The target is tRNA-specific adenosine deaminase: MNNADHNPPDPKGDPKGDPMSVAFAEARAAAARGEVPVGAAIVRDGRVVASAGNRPRGMRDPSAHAEMLAIRLACEALDDERLSGCDLYVTLEPCTMCAGAISFARIRRVYYAAHDPKGGAVDNGVRFFDQPTCHHAPEVYGGIRESEAAALLKEFFEGRR

The starting design is a 63-residue minibinder: MHYFPRNGPQSEADVRQVFEVLAGDPDFTAEQLREFIRDSPLSDAEAEAIERRLLRELRRLRR

Predicted starting complex, target first:
Amino acid sequence: MNNADHNPPDPKGDPKGDPMSVAFAEARAAAARGEVPVGAAIVRDGRVVASAGNRPRGMRDPSAHAEMLAIRLACEALDDERLSGCDLYVTLEPCTMCAGAISFARIRRVYYAAHDPKGGAVDNGVRFFDQPTCHHAPEVYGGIRESEAAALLKEFFEGRR
Amino acid sequence: MHYFPRNGPQSEADVRQVFEVLAGDPDFTAEQLREFIRDSPLSDAEAEAIERRLLRELRRLRR
């Protein structure tokens, strides 16, 4: 069967799309909702299995960070509380809470864009994955498209003045 | 801009996978690629071979 007549739809969370771009799309959607623009995508076997944006205001839930929502959605999609072999893409350095959830989920790799000197807990702050009580630490790669993530955050906060 | 690989890749296949993500950032440089490969647990021979290949690919992506 030749698929030359049409391309598959490109829905939110396209399994074969660029996952960091999916995370950025979620961050921009969060900004449009009035949320701090953070987005996350979770990948398994080269496919985006879940994506989410920051929603603590909308959900009235201080734990509703993009990473937390993406992890929950991925666990539902894969019918598992462990995300072994999954990679997380997120537009801002994870905080302490999300780093803990990432560890419990057994996520293989974390790719993050902007560093967060004030609230981040991976390469800043408590450096959670270096702590003796962290029993599973992912590979971590930060600073990916950092300037783009920083600009998005700056635009959001300047626009709210 | 900087990259902090933590618990770096364990194989050439892992190096390739991570390279594809890092190279998607237009600000990722050949210098950063050399540093990324040097920090990997690959043997010197493996590192040299993959470095040549990936530098060629990065140059092509940057035109």

The site is a patch of the enzyme's strands, including Tyr89, Arg109, Tyr111 and Tyr141, bordered by loops carrying Asp123 and Gly143 to Arg145. The binder covers it with its N-terminal loop, its first helix and the loop that follows. All structures and binding changes here are computed predictions rather than experimental observations. Each mutant is compared with the baseline, the best design up to that point.

The first mutation, Y3T, replaces a tyrosine in the binder's N-terminal loop that only grazes the target's Gly142. It is predicted to weaken binding greatly. The mutant cannot be placed reliably, and the tyrosine's meager contact does not explain why.

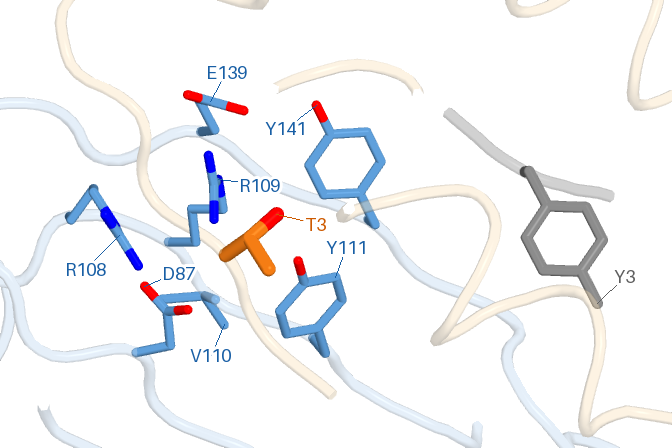
Y3T overlaid on the baseline pose, with the old side chain gray, the new one orange and target residues, including Arg109, Tyr111 and Tyr141, blue. These views use one predicted model apiece and draw its polar contacts as dashes; the description keeps to bonds found in a majority of the models.

D25E lengthens an acid just past the binder's first helix, where Asp25 rests against the target's Ile144 and Arg145 and hydrogen-bonds to the Arg145 backbone. The calculation disfavors it. The resulting pose is uncertain, though the shorter side chain may simply fit this loop better.

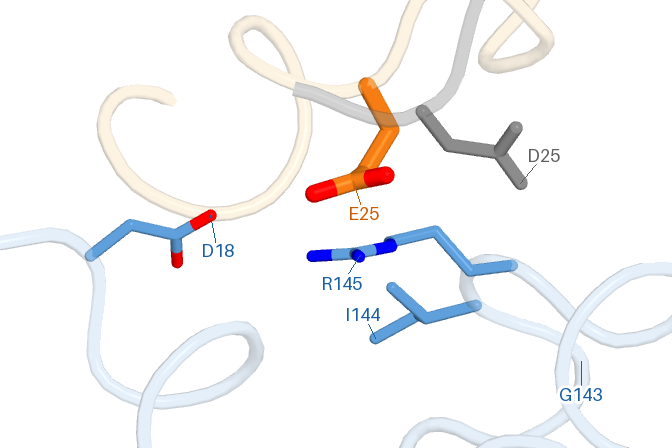
D25E with the target's Gly143, Ile144 and Arg145.

Next, R6K is paired with Q17E. The binder's Arg6 forms salt bridges with the target's Asp123 and Asp130 and a hydrogen bond to the Val122 backbone, while Gln17, on the first helix, hydrogen-bonds to the target's Arg109. The pair is predicted to strengthen binding and enters the baseline. Glu17 now forms salt bridges with the target's Arg108 and Arg109, whereas Lys6 keeps only the Asp130 bridge and sits near the like-charged Arg127. An acid facing arginines is the likelier benefit, but neither mutation is tested alone.

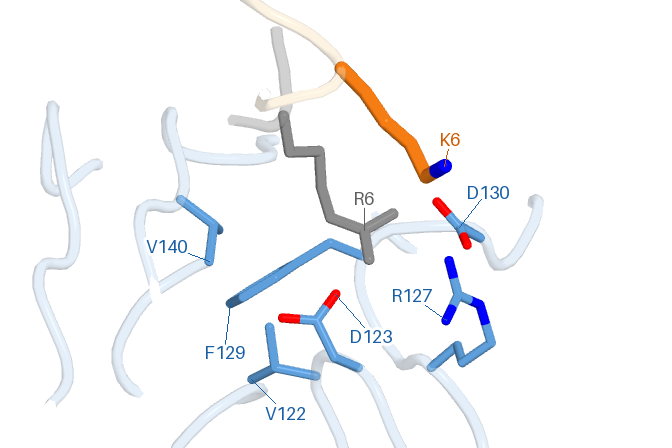
R6K with the target's Val122, Asp123, Arg127 and Asp130.

G8H adds a side chain to the N-terminal loop, where Gly8 brushes the target's Glu139 and Tyr141. Predicted binding is essentially unchanged, so the baseline stays. His8 only skims Glu139, apparently adding little, and the binder's Met1 loses contact with the target's Gly143.

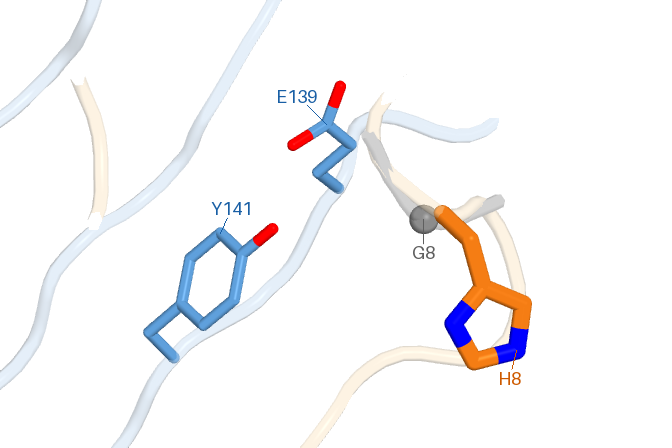
G8H with the target's Glu139 and Tyr141.

E17R and F36Q come together, reversing the charge that pairs with the target's Arg108 and Arg109 and replacing a second-helix ring that lies against the target's Tyr141. This mutant is strongly disfavored by the calculation, and no dependable pose emerges. Charge repulsion and lost aromatic packing are both plausible causes.

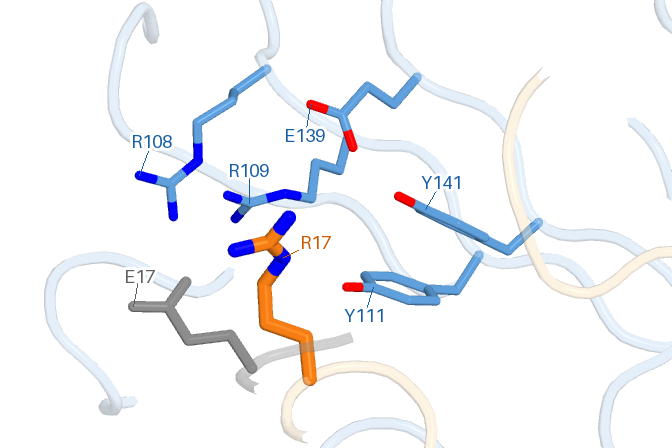
E17R with the target's Arg108, Arg109 and Tyr111.

Y3T is now made on the baseline carrying Lys6 and Glu17, where Tyr3 lies loosely along the target from Val140 to Ile144. This time it is predicted to boost binding, and it is kept. Thr3 hydrogen-bonds to the target's Asp123 and to the Gly142 backbone, and its own backbone also pairs with Gly142. Nearby, the binder's Met1 gains a backbone hydrogen bond to the target's Glu146, His2 settles against Ile144, and Phe4 against Tyr141, although Met1 leaves Gly143 and Asn7 loses a hydrogen bond to Ala137. The small, strand-friendly threonine seems to let the loop lie closer. Given its earlier result, that benefit probably depends on the changes at positions 6 and 17.

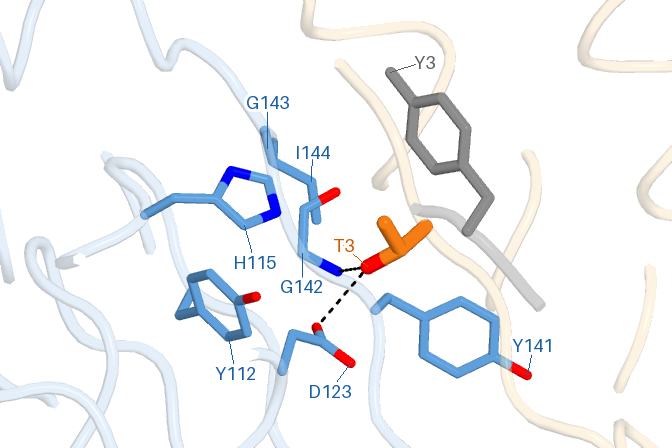
Y3T with the target's Asp123, Tyr141, Gly142 and Ile144.

P5N and N7H alter the same loop. The binder's Pro5 sits against the target's Glu139 and Tyr141, and Asn7 makes glancing contact with Glu139. Predicted binding weakens sharply. The binder shifts, both new residues touch the target only lightly, and the backbone bonds from Met1 and Thr3 disappear along with the His2 packing. The loop's alignment appears to be disrupted, by either mutation or both.

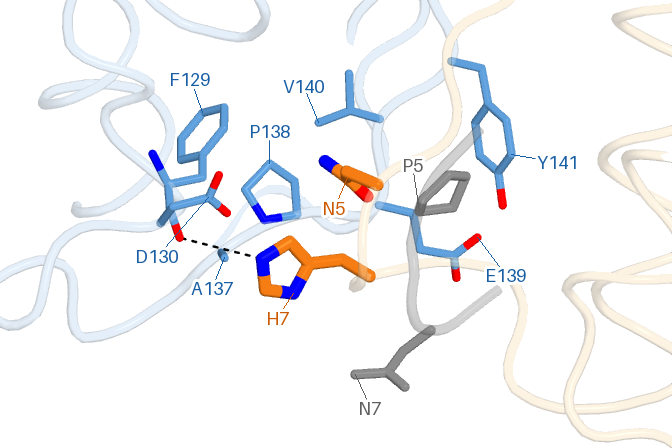
P5N and N7H with target residues including Pro138, Glu139 and Tyr141.

G8N revisits the glycine beside the target's Glu139 and Tyr141. The calculation disfavors it heavily. Asn8 hardly reaches Glu139, the pose moves, and the binder's Met1 and Thr3 lose hydrogen bonds to the target's Glu146, Asp123 and Gly142. The larger histidine was tolerated on an earlier baseline, so bulk alone is a poor explanation; the loop may have become more sensitive with Thr3 in place.

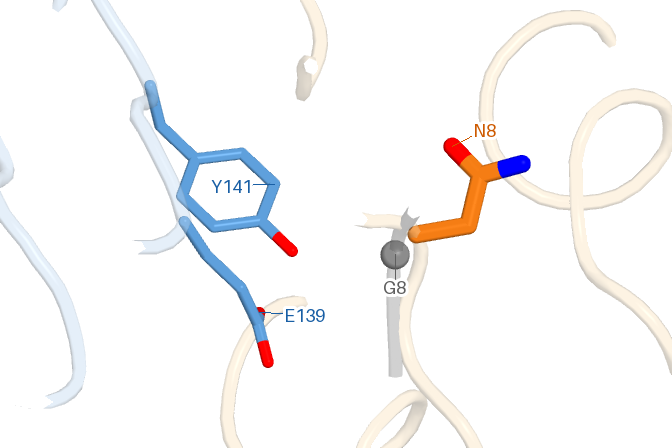
G8N with the target's Glu139 and Tyr141.

P5N by itself removes the proline ring from the target's Glu139 and Tyr141. It is predicted to diminish binding severely, leaving no trustworthy pose. This mutation could therefore account for the loss seen with N7H, probably because proline both supplies packing and stiffens the loop.

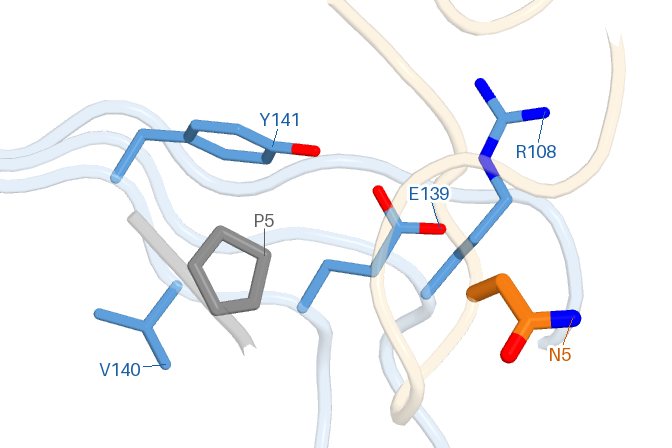
P5N overlaid on the baseline pose, with the target's Glu139, Val140 and Tyr141.

D25G strips away the side chain that meets the target's Ile144 and Arg145. The model predicts weaker binding. Gly25 makes only faint contact with Arg145 and loses the hydrogen bond. The binder's His2 trades the target's Ile144 for Gly143 and Leu22 gains Tyr141, apparently without making up the difference.

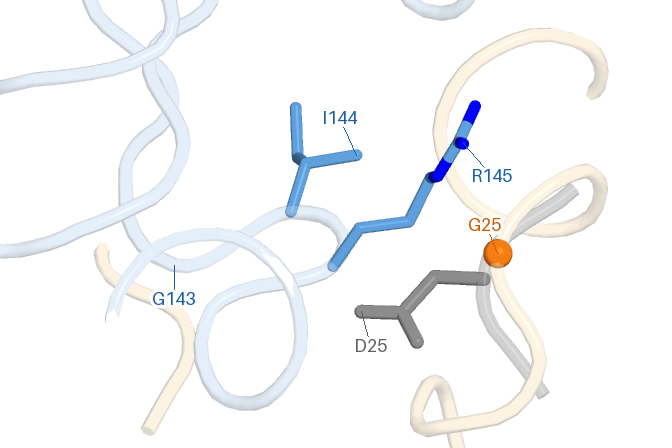
D25G with the target's Gly143, Ile144 and Arg145.

P9R is combined with D25E. The binder's Pro9 lightly touches the target's Glu139 and Tyr141, while Asp25 holds Ile144 and Arg145. Together they are predicted to weaken binding substantially. Glu25 retains the aspartate's contacts here, but Arg9 finds no lasting partner, and the binder shifts, losing the backbone bonds from Met1 and Thr3. Removing the proline may loosen the loop, though D25E was also disfavored alone.

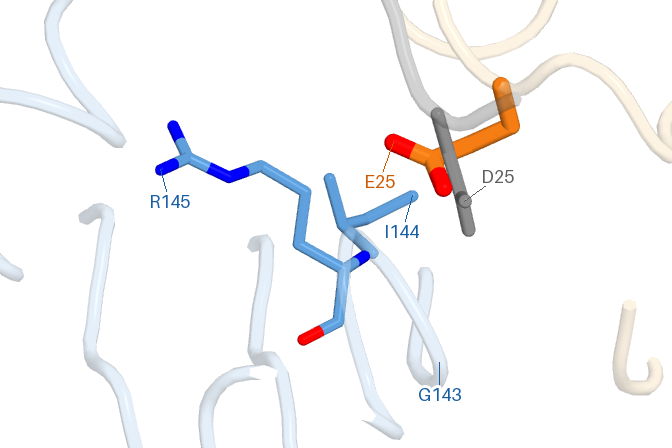
D25E with the target's Gly143, Ile144 and Arg145.

G8K and G24I replace the binder's glycine near the target's Glu139 and Tyr141 and another, at the end of the first helix, that has no persistent target contact. The calculation is strongly against this mutant and cannot settle on a pose. Either glycine might allow a backbone shape the binder needs, but their effects cannot be separated.

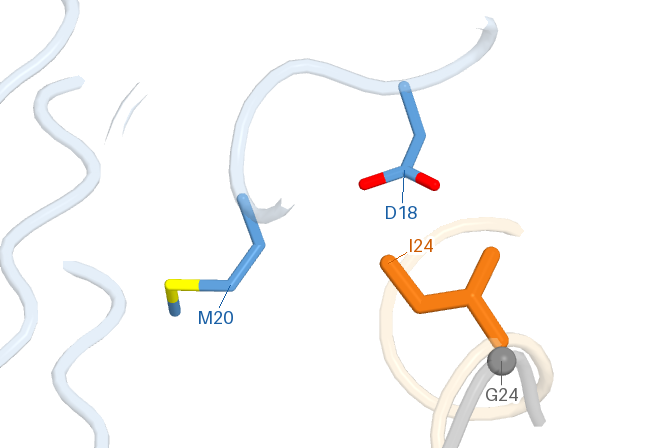
G24I with the target's Asp18 and Met20.

D14W puts a large aromatic on the first helix, where Asp14 forms a salt bridge with the target's Arg109. It is predicted to diminish binding drastically. There is no reliable pose to inspect, but tryptophan gives up the charge pairing and may crowd the site.

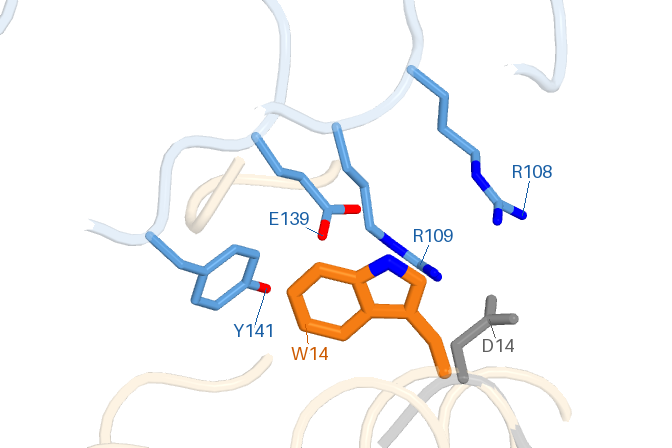
D14W overlaid on the baseline pose, with the target's Arg108, Arg109, Glu139 and Tyr141.

V18T swaps a methyl for a hydroxyl on a first-helix valine that nestles against the target's Arg109 and Tyr141. The mutation is disfavored by the calculation. Thr18 keeps Tyr141 and hydrogen-bonds to the target's Tyr111, but loses the Arg109 packing, and the binder's Glu17 ends up near the target's like-charged Asp87. A new hydrogen bond seems not to repay burying a polar group here.

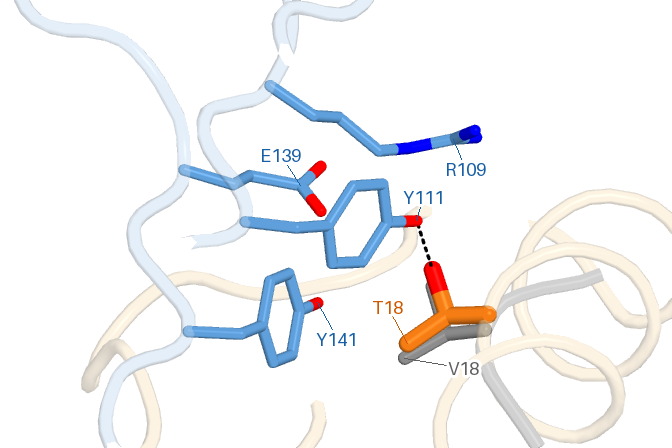
V18T with the target's Arg109, Tyr111 and Tyr141.

One helical turn along, V21G removes a side chain lying on the target's Tyr89 and Tyr111. A large drop in binding is predicted. Gly21 scarcely contacts those rings, although the binder's Leu22 picks up Tyr111. Glycine probably leaves a hydrophobic gap and may also destabilize the helix.

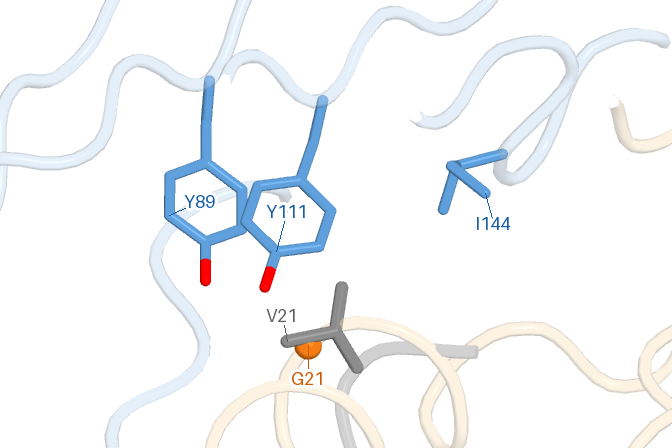
V21G with the target's Tyr89, Tyr111 and Ile144.

H2F changes the N-terminal histidine that leans on the target's Ile144. It is predicted to strengthen binding and joins the baseline. Phe2 covers both Gly143 and Ile144, while the binder's Asp25 gives up its Ile144 contact. A nonpolar ring likely suits this surface better than histidine does.

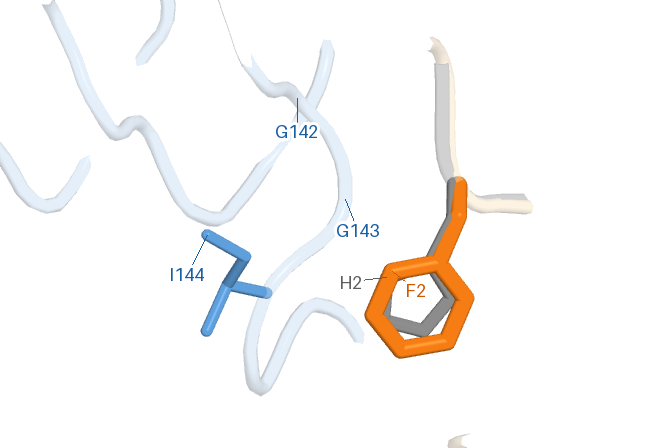
H2F with the target's Gly142, Gly143 and Ile144.

The best design overall carries H2F, Y3T, R6K and Q17E. It has a confidently modelled interface and is predicted to bind far more strongly than the starting design.

Its sequence is: MFTFPKNGPQSEADVREVFEVLAGDPDFTAEQLREFIRDSPLSDAEAEAIERRLLRELRRLRR

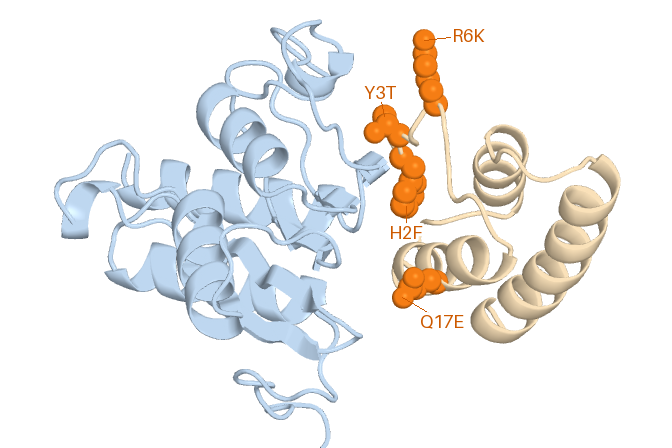
The final complex, with the target pale blue, the binder pale orange and side chains that differ from the start as orange spheres.

For this target, the predictions favor an N-terminal loop lying closely along the stretch from Glu139 to Glu146. That means a nonpolar ring at binder position 2, threonine at 3 to reach the target's Asp123 and Gly142 (favored only with Lys6 and Glu17 present), and proline at 5. On the first helix, they favor acids at 14 and 17 facing the target's Arg108 and Arg109, and hydrophobic side chains at 18 and 21 against its tyrosines. Aspartate is preferred at 25, beside the target's Arg145. The binder's Phe4, Leu22 and Phe36 add packing on the target's Tyr141 and Ile144, though none is tested alone.

The predictions argue against losing the helix's acids, making its hydrophobic face polar or hollow, and lengthening or removing the side chain at 25. They also urge caution with the N-terminal loop's prolines and glycine, since even a residue with little target contact may help hold its neighbors in place.